Stepwise mutation of an antibody Fv against ferrous iron transport protein A

The target was bacterial ferrous iron transport protein A (residues unprefixed): MALHRFRRRSRAGSDRKCPPDKPNLTQAQIDRPVLITGIDSTDQEMIDFLFTLGCFAGETITLISILADNYIIHVKGARYSIDTDLAKAILI

The starting Fv (heavy chain H:, light chain L:, each numbered sequentially) was: VH: EVQLVQSGAEVKKPGSSVKVSCKASGYTYTNTYYHWVRQAPGQGLEWIGEIVLRGIFTNYNQKFKDRATLTVDKSTSTAYMELSSLRSEDTAVYYCARIDFYYDYYRQTEIWGQGTLVTVSS VL: DIQMTQSPSSVSASVGDRVTITCKASQGIYEFLAWYQQKPGKSPKLLIYAGSILQSGVPSRFSDSGSGTDFTLTISSLQPEDFATYFCQQHLESPRTFGGGTKVEIK

This is the structural model for those sequences.
Amino acid sequence: MALHRFRRRSRAGSDRKCPPDKPNLTQAQIDRPVLITGIDSTDQEMIDFLFTLGCFAGETITLISILADNYIIHVKGARYSIDTDLAKAILI
Amino acid sequence: EVQLVQSGAEVKKPGSSVKVSCKASGYTYTNTYYHWVRQAPGQGLEWIGEIVLRGIFTNYNQKFKDRATLTVDKSTSTAYMELSSLRSEDTAVYYCARIDFYYDYYRQTEIWGQGTLVTVSS
Amino acid sequence: DIQMTQSPSSVSASVGDRVTITCKASQGIYEFLAWYQQKPGKSPKLLIYAGSILQSGVPSRFSDSGSGTDFTLTISSLQPEDFATYFCQQHLESPRTFGGGTKVEIK
């Protein structure tokens, strides 16, 4: 994203490095497809696992339901149950 | 910067197979994937499928699932698309497109190869 | 599969003209539409993704609008380098599908 939104902050003038203030899958509206904008993790095993499901930037994901700490998602024509830590890693 | 170079044009007979290569040059990220798209002469674009460079995920347009095979060779940064049981309708320019995620996952780029003409004729 | 129908199939225009291209999906695709530009003999180039995100290096004269099933690409003031064929693509679900293309040619 330029989500950067419709106002571009100067990239050359950024005065600090901070984490993106982007929502993640836990904040998604149920049954409303959203674009994955990134994966917020430094854990390569977590990243690889999400890739095996088809969860990568530029792809669409839908939150179907939440049951306790389990997020039921639809991606690439299949449904999966992922935990809260994985859901938080999927930026929308 | 990454560039994609595809293998050269091919002329094939009906019933044979073709394997198109798509080699990335420049440095390569491990978190990347490819789309394959074709364009028949004077026609629109048709999505064939996608493969993650780590080889752990593939997804095909159902139209091609029985005849297309997508593979990658990580050691050479090369993606491959093989199409079997060729027919004259498979005459098209075949493109690879690559999407790279940088290690911080907040940036991505989409780049396309130059295209590979495959002509199927007797 | 979601079918994408583009119109017109071609348009003749002069430099400076406003050009509008439409794209209709066979079912709702929310905002998940992309626009590509293709010049003769070249590979396609992504212009706009995910309902209005203009790609780096794409001039601001390119914009899109719409959601659901009806979408429009607008070139506000046509430039010589804009004579090309334009394709829409839905990216809501697999397979990704393209419109039939709109050729923008010099009048």

All structures and outcomes described here were predicted by computation, and none was verified by measurement.

In step 1, after mutation of L:isoleucine 53 to tyrosine, the predicted affinity was about the same. Neither side chain at this CDR-L2 position kept up a contact with the target, so the larger ring apparently had little to act on. The starting design remained the running best.

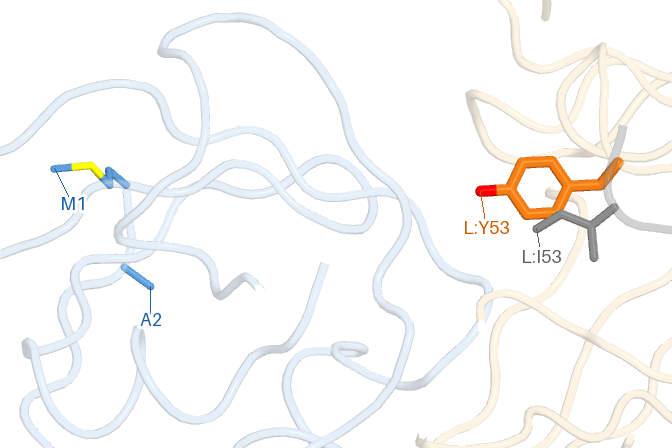
L:isoleucine 53 to tyrosine, with the old side chain in gray, the new one in orange, and target Met1 and Ala2 in blue. The close-ups each come from a single predicted structure, whose polar contacts are dashed; only those that persist from model to model count as bonds in the text.

In step 2, the binder bearing H:valine 52 to isoleucine was predicted to underperform the running best. The valine, in CDR-H2, lay against Phe51 and Phe56 of the target. The variant could not be placed reliably, so no contacts were available to explain the decline, and valine was retained.

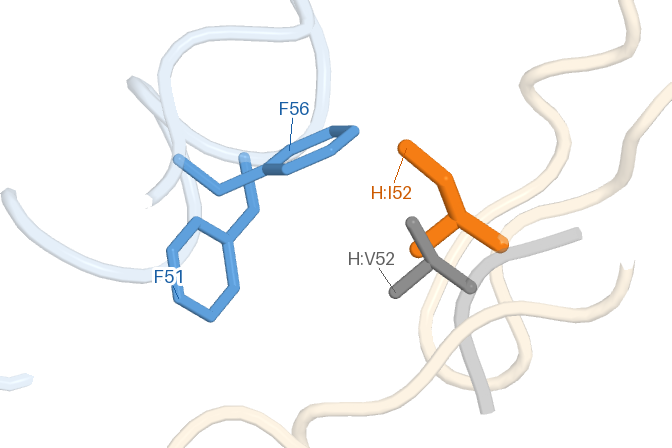
H:valine 52 to isoleucine, with target Phe51 and Phe56.

In step 3, the affinity prediction for H:tyrosine 105 to phenylalanine was an improvement over the running best. The tyrosine, in CDR-H3, had only grazed Thr37. The phenylalanine settled against Leu35, Thr37, Ala57 and Gly58, and its backbone formed a hydrogen bond with that of Thr37. Removing the hydroxyl probably let the ring enter a largely nonpolar site without burying a polar group. The mutation was carried forward.

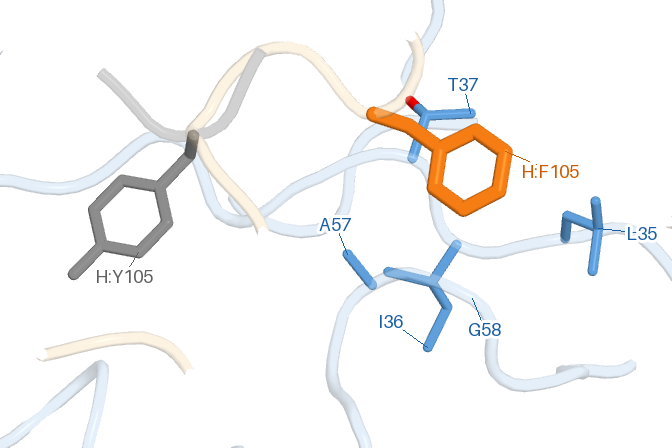
H:tyrosine 105 to phenylalanine, with the old binder laid onto the new pose beside target Leu35, Ile36, Thr37, Ala57 and Gly58.

In step 4, H:tyrosine 103 to leucine and L:tyrosine 49 to asparagine were evaluated together, and the predicted effect on binding was strongly unfavorable. In CDR-H3, the leucine exchanged several glancing contacts for packing against Ile39. The framework residue L:Tyr49 had rested on Leu35 and Gly58 and hydrogen-bonded to the Gly58 backbone, whereas the shorter asparagine made no lasting contact. That loss was a plausible cause, although the mutations were not tested separately. Both were discarded.

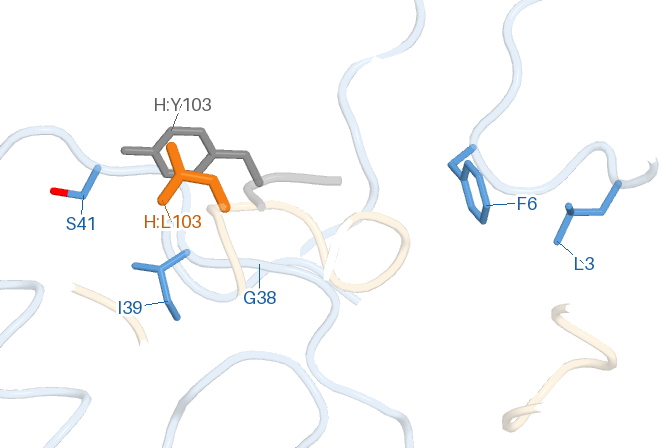
H:tyrosine 103 to leucine, with target Leu3, Phe6, Gly38, Ile39 and Ser41.

In step 5, with H:asparagine 59 changed to tryptophan, interaction with the target was predicted to be disfavored. The asparagine, in CDR-H2, had scarcely reached Lys76, while the indole covered Gly54, Phe56 and Lys76. However, the binder shifted, parting H:Ile56 from Asp48 and Phe51, and H:Phe57 from Leu53. These losses may have outweighed the new packing, and the running best was unchanged.

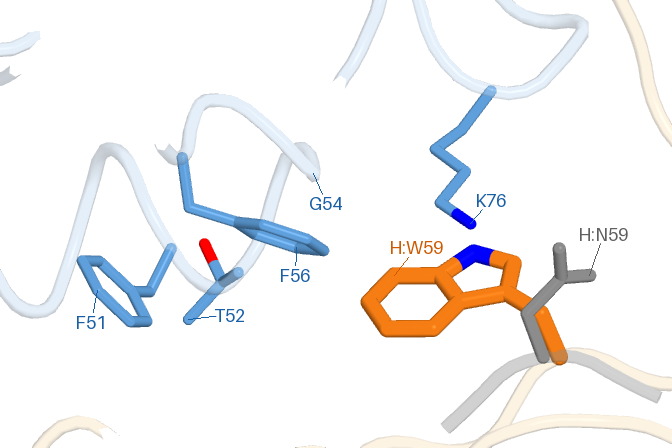
H:asparagine 59 to tryptophan, with target Phe51, Thr52, Gly54, Phe56 and Lys76.

In step 6, after H:asparagine 59 to tryptophan was combined with L:serine 52 to isoleucine, the predicted affinity was higher. The tryptophan made the same contacts as in step 5, and the pose again moved, with the same losses. In CDR-L2, neither L:Ser52 nor L:Ile52 engaged the target steadily. The light-chain mutation was all that distinguished the two steps, but the contacts did not explain why it reversed the outcome. Both mutations were carried forward.

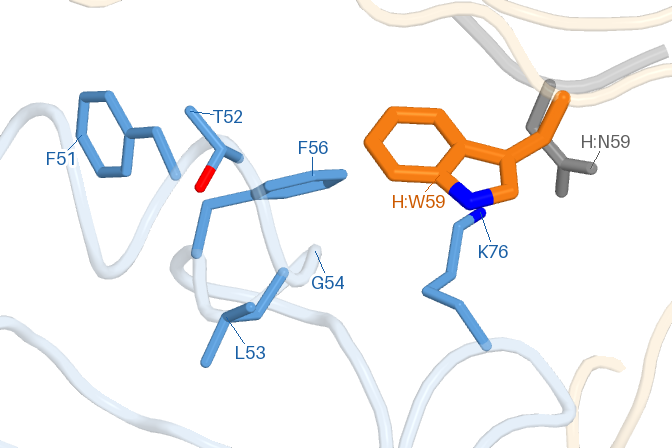
H:asparagine 59 to tryptophan, with target Phe51, Thr52, Leu53, Gly54, Phe56 and Lys76.

In step 7, the binder bearing H:valine 52 to isoleucine, now in the updated background, underperformed the running best in the prediction. The valine here touched only Phe56, and the isoleucine reached both Phe51 and Phe56. The added contact did not account for the decline, although the two attempts together suggested that the smaller side chain fitted better. Valine was again kept.

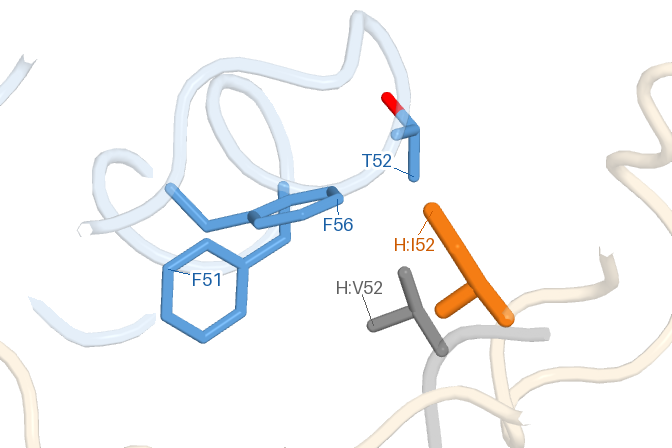
H:valine 52 to isoleucine, with target Phe51, Thr52 and Phe56.

In step 8, L:histidine 91 to glutamine was assessed, and its computed effect on binding was highly unfavorable. The backbone hydrogen bond from this CDR-L3 residue to Thr60 gave way to a faint contact. In the altered pose, H:Phe105 left Ala57 and L:Tyr49 no longer lay against Gly58. The L:Leu92 backbone took up a bond to Thr60, and L:Arg96 paired with Glu59 but approached the like-charged Lys76. The histidine ring may have helped hold the loop in a shape that suited the wider interface, and it was retained.

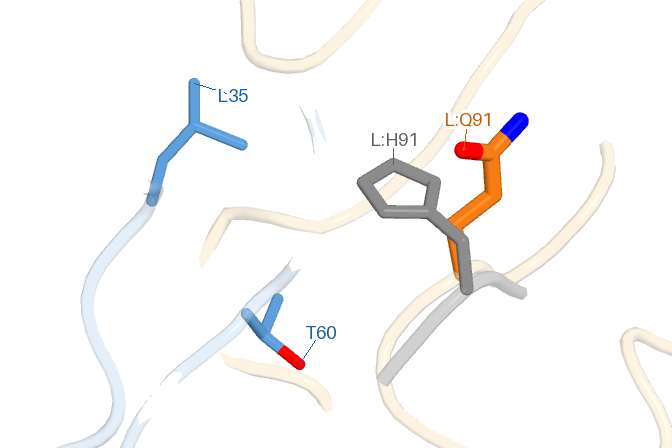
L:histidine 91 to glutamine, with target Leu35 and Thr60.

In step 9, with H:phenylalanine 101 mutated to isoleucine, the interaction was expected to be disfavored. This CDR-H3 ring had spanned Phe51, Phe56 and Ala57, but the isoleucine met only Phe56. A branched side chain seemed unable to cover the target's aromatic pair as a flat ring did. Although L:Arg96 gained a salt bridge with Glu59, the variant was not kept.

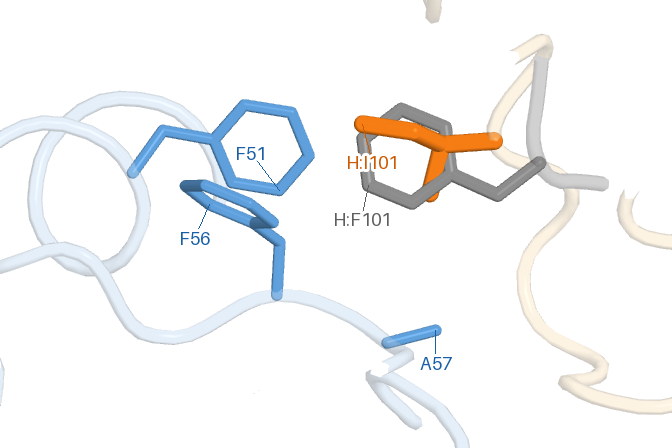
H:phenylalanine 101 to isoleucine, with target Phe51, Phe56 and Ala57.

In step 10, after mutation of L:arginine 96 to tyrosine, the modelled affinity was lower. The arginine, in CDR-L3, only brushed Glu59 in the running best, whereas the tyrosine hydrogen-bonded to Glu59 and Lys76 in a shifted pose. These bonds may not have repaid the movement or the loss of a positive charge near Glu59. Arginine stayed.

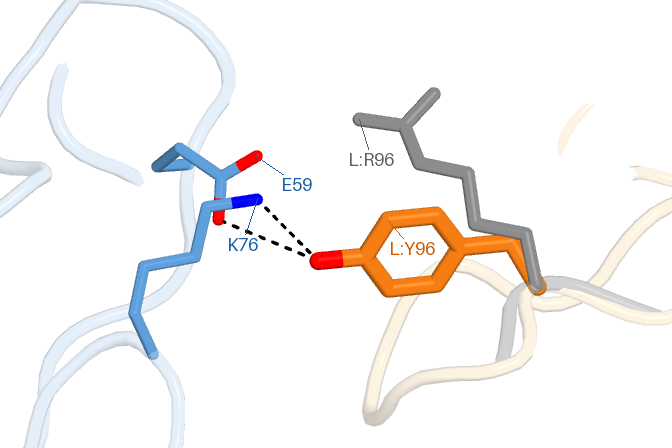
L:arginine 96 to tyrosine, with the old binder laid onto the new pose beside target Glu59 and Lys76.

In step 11, the binder bearing H:tyrosine 33 to leucine was predicted to perform much like the running best. Both side chains at this CDR-H1 position leaned on Phe56, suggesting that nonpolar bulk was sufficient there. Elsewhere, H:Arg54 lost its hydrogen bond to Gln44 without an evident net cost. The mutation was not adopted.

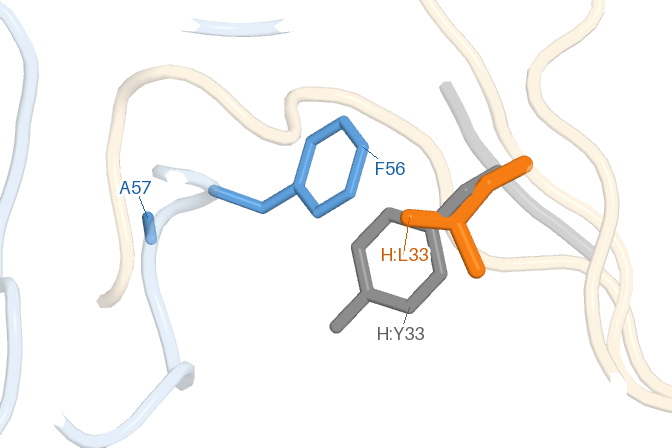
H:tyrosine 33 to leucine, with target Phe56 and Ala57.

In step 12, the affinity prediction for H:tryptophan 59 to glutamate with L:tyrosine 49 to histidine was a decline from the running best. The glutamate formed a salt bridge with Lys76 but gave up Gly54 and Phe56. The histidine touched Leu35 and lacked the tyrosine's packing and hydrogen bond at Gly58. As the binder moved, H:Tyr33 bonded to the Ala57 backbone, H:Ile56 returned to Asp48 and Phe51, and H:Arg54 released Gln44. Either mutation could have been responsible, and neither was kept.

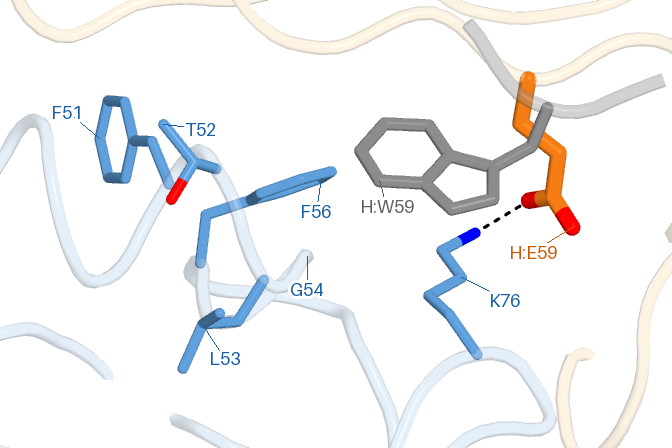
H:tryptophan 59 to glutamate, with target Phe51, Thr52, Leu53, Gly54, Phe56 and Lys76.

In step 13, H:arginine 54 to aspartate was evaluated, and the predicted effect on binding was strongly unfavorable. This CDR-H2 arginine had formed a salt bridge with Asp48, hydrogen-bonded to Gln44 and lain along Asp48 and Phe51. The aspartate held none of these contacts, presumably because it was too short and shared the charge of Asp48. The pose changed, and a new salt bridge between L:Arg96 and Glu59 did not compensate. Arginine was retained.

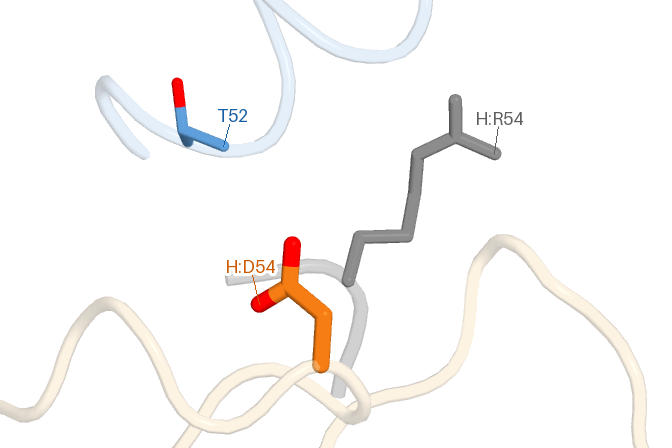
H:arginine 54 to aspartate, with the old binder laid onto the new pose beside target Thr52.

In step 14, with L:serine 94 changed to aspartate, interaction with the target was predicted to be favored. The serine, in CDR-L3, had no stable partner on the target. The aspartate formed a salt bridge with Lys76, and L:Arg96 formed another with Glu59. This complementary arrangement of charges apparently outweighed the closeness of the new carboxylate to Glu59. The variant became the running best.

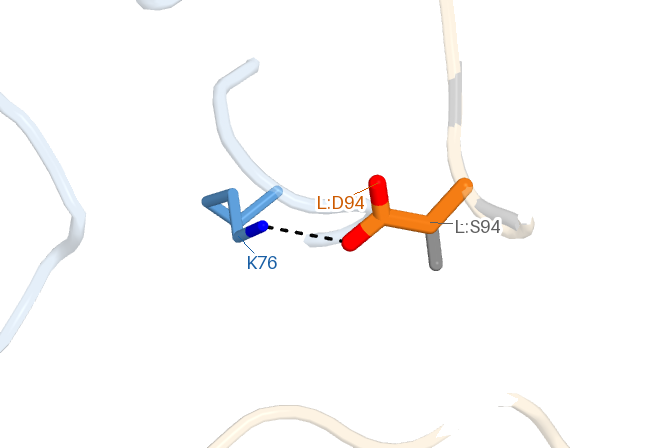
L:serine 94 to aspartate, with the old binder laid onto the new pose beside target Lys76.

In step 15, after mutation of H:phenylalanine 105 to histidine, the computed affinity was far lower. The packing against Leu35, Thr37, Ala57 and Gly58 disappeared along with the backbone bond to Thr37, although the displaced binder brought H:Val52 onto Phe51. Histidine, like the original tyrosine, carried a polar group, which supported the inference that this site preferred a wholly nonpolar ring. Phenylalanine was kept.

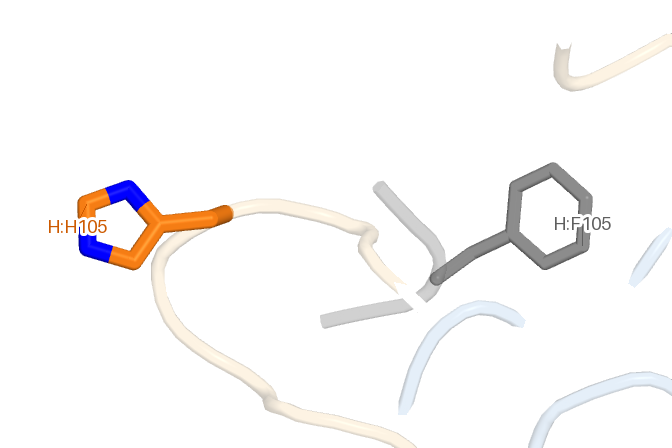
H:phenylalanine 105 to histidine, with the old binder laid onto the new pose and no target residue near enough to be drawn.

In step 16, the binder bearing H:phenylalanine 57 to tryptophan performed about as well as the running best in the prediction. The phenylalanine, in CDR-H2, rested on Thr52, and the larger indole extended to Asp48 and Phe51 as well. The contacts did not reveal why this broader coverage brought no gain. The running best was unchanged.

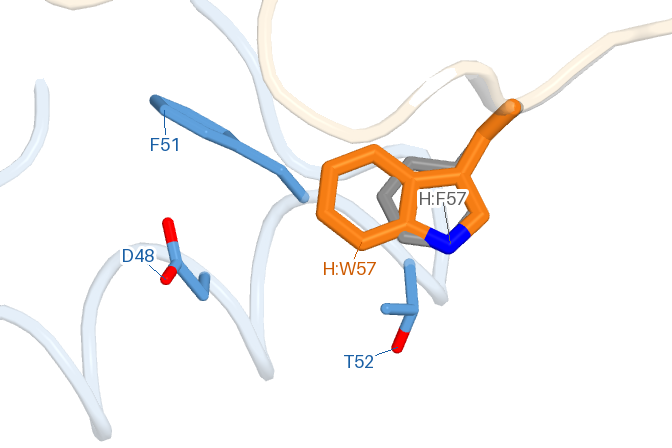
H:phenylalanine 57 to tryptophan, with target Asp48, Phe51 and Thr52.

In step 17, the affinity prediction for L:glutamate 31 to glutamine with L:leucine 33 to tyrosine, both in CDR-L1, was a steep decline from the running best. The neutral glutamine reduced a salt bridge with Arg32 to a marginal contact. Neither L:Leu33 nor L:Tyr33 held on to the target, but the bulkier ring could have disturbed the loop from within. The pose shifted, bringing H:Arg54 onto Ile47 while breaking the backbone bond of H:Phe105 to Thr37 and the packing of L:Tyr49 against Gly58. The effects of the two mutations could not be separated, and both were discarded.

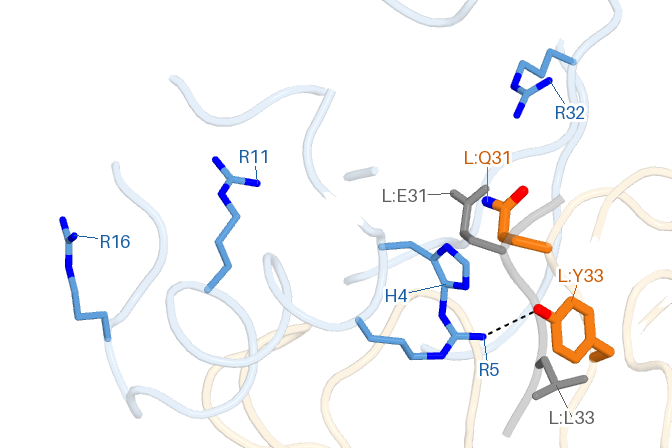
L:glutamate 31 to glutamine and L:leucine 33 to tyrosine, with target His4, Arg5, Arg11, Arg16 and Arg32.

The best design overall was that of step 14, which combined H:tyrosine 105 to phenylalanine, H:asparagine 59 to tryptophan, L:serine 52 to isoleucine and L:serine 94 to aspartate. It was predicted to bind far better than the starting Fv, and its interface was modelled with confidence.

Its sequence was: VH: EVQLVQSGAEVKKPGSSVKVSCKASGYTYTNTYYHWVRQAPGQGLEWIGEIVLRGIFTWYNQKFKDRATLTVDKSTSTAYMELSSLRSEDTAVYYCARIDFYYDFYRQTEIWGQGTLVTVSS VL: DIQMTQSPSSVSASVGDRVTITCKASQGIYEFLAWYQQKPGKSPKLLIYAGIILQSGVPSRFSDSGSGTDFTLTISSLQPEDFATYFCQQHLEDPRTFGGGTKVEIK

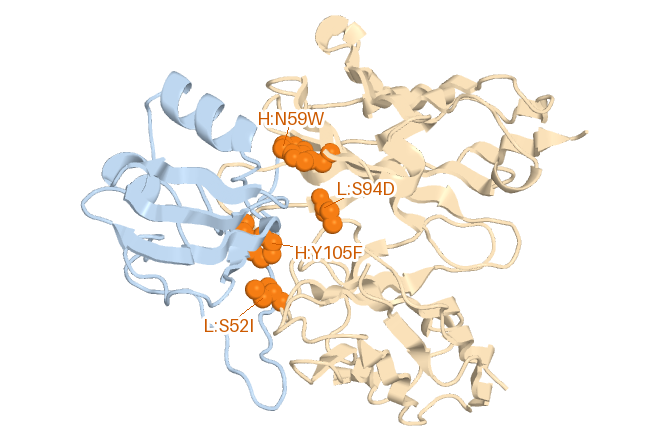
The whole final complex, with the target in pale blue, the binder in pale orange and the side chains that differ from the start as orange spheres.

Taken together, the predictions favored aromatic side chains on two target surfaces. Around Leu35, Thr37, Ala57 and Gly58, they favored a nonpolar ring, H:Phe105, with L:Tyr49 bonded to the Gly58 backbone, although that tyrosine was replaced only alongside other mutations. Around Phe51 and Phe56, they favored the ring of H:Phe101 and the compact H:Val52, while H:Trp59 was part of an improvement only when paired with L:Ile52. H:Tyr33 tolerated leucine and H:Phe57 tolerated tryptophan. L:Tyr30, L:Phe32 and L:Leu92 covered Pro33 but were never varied.

The predictions also favored complementary charges around this packing: the long, positive H:Arg54 at Asp48, the acidic L:Asp94 at Lys76, L:Arg96 at Glu59 and, less certainly, L:Glu31 at Arg32. They argued against polar rings in place of H:Phe105, an acid in place of H:Arg54, isoleucine in place of H:Val52 or H:Phe101, and glutamine in place of L:His91. Extra contacts alone did not assure a gain, and the favored designs were those that added packing or a charge pair while leaving the Thr37, Gly58 and Asp48 contacts intact.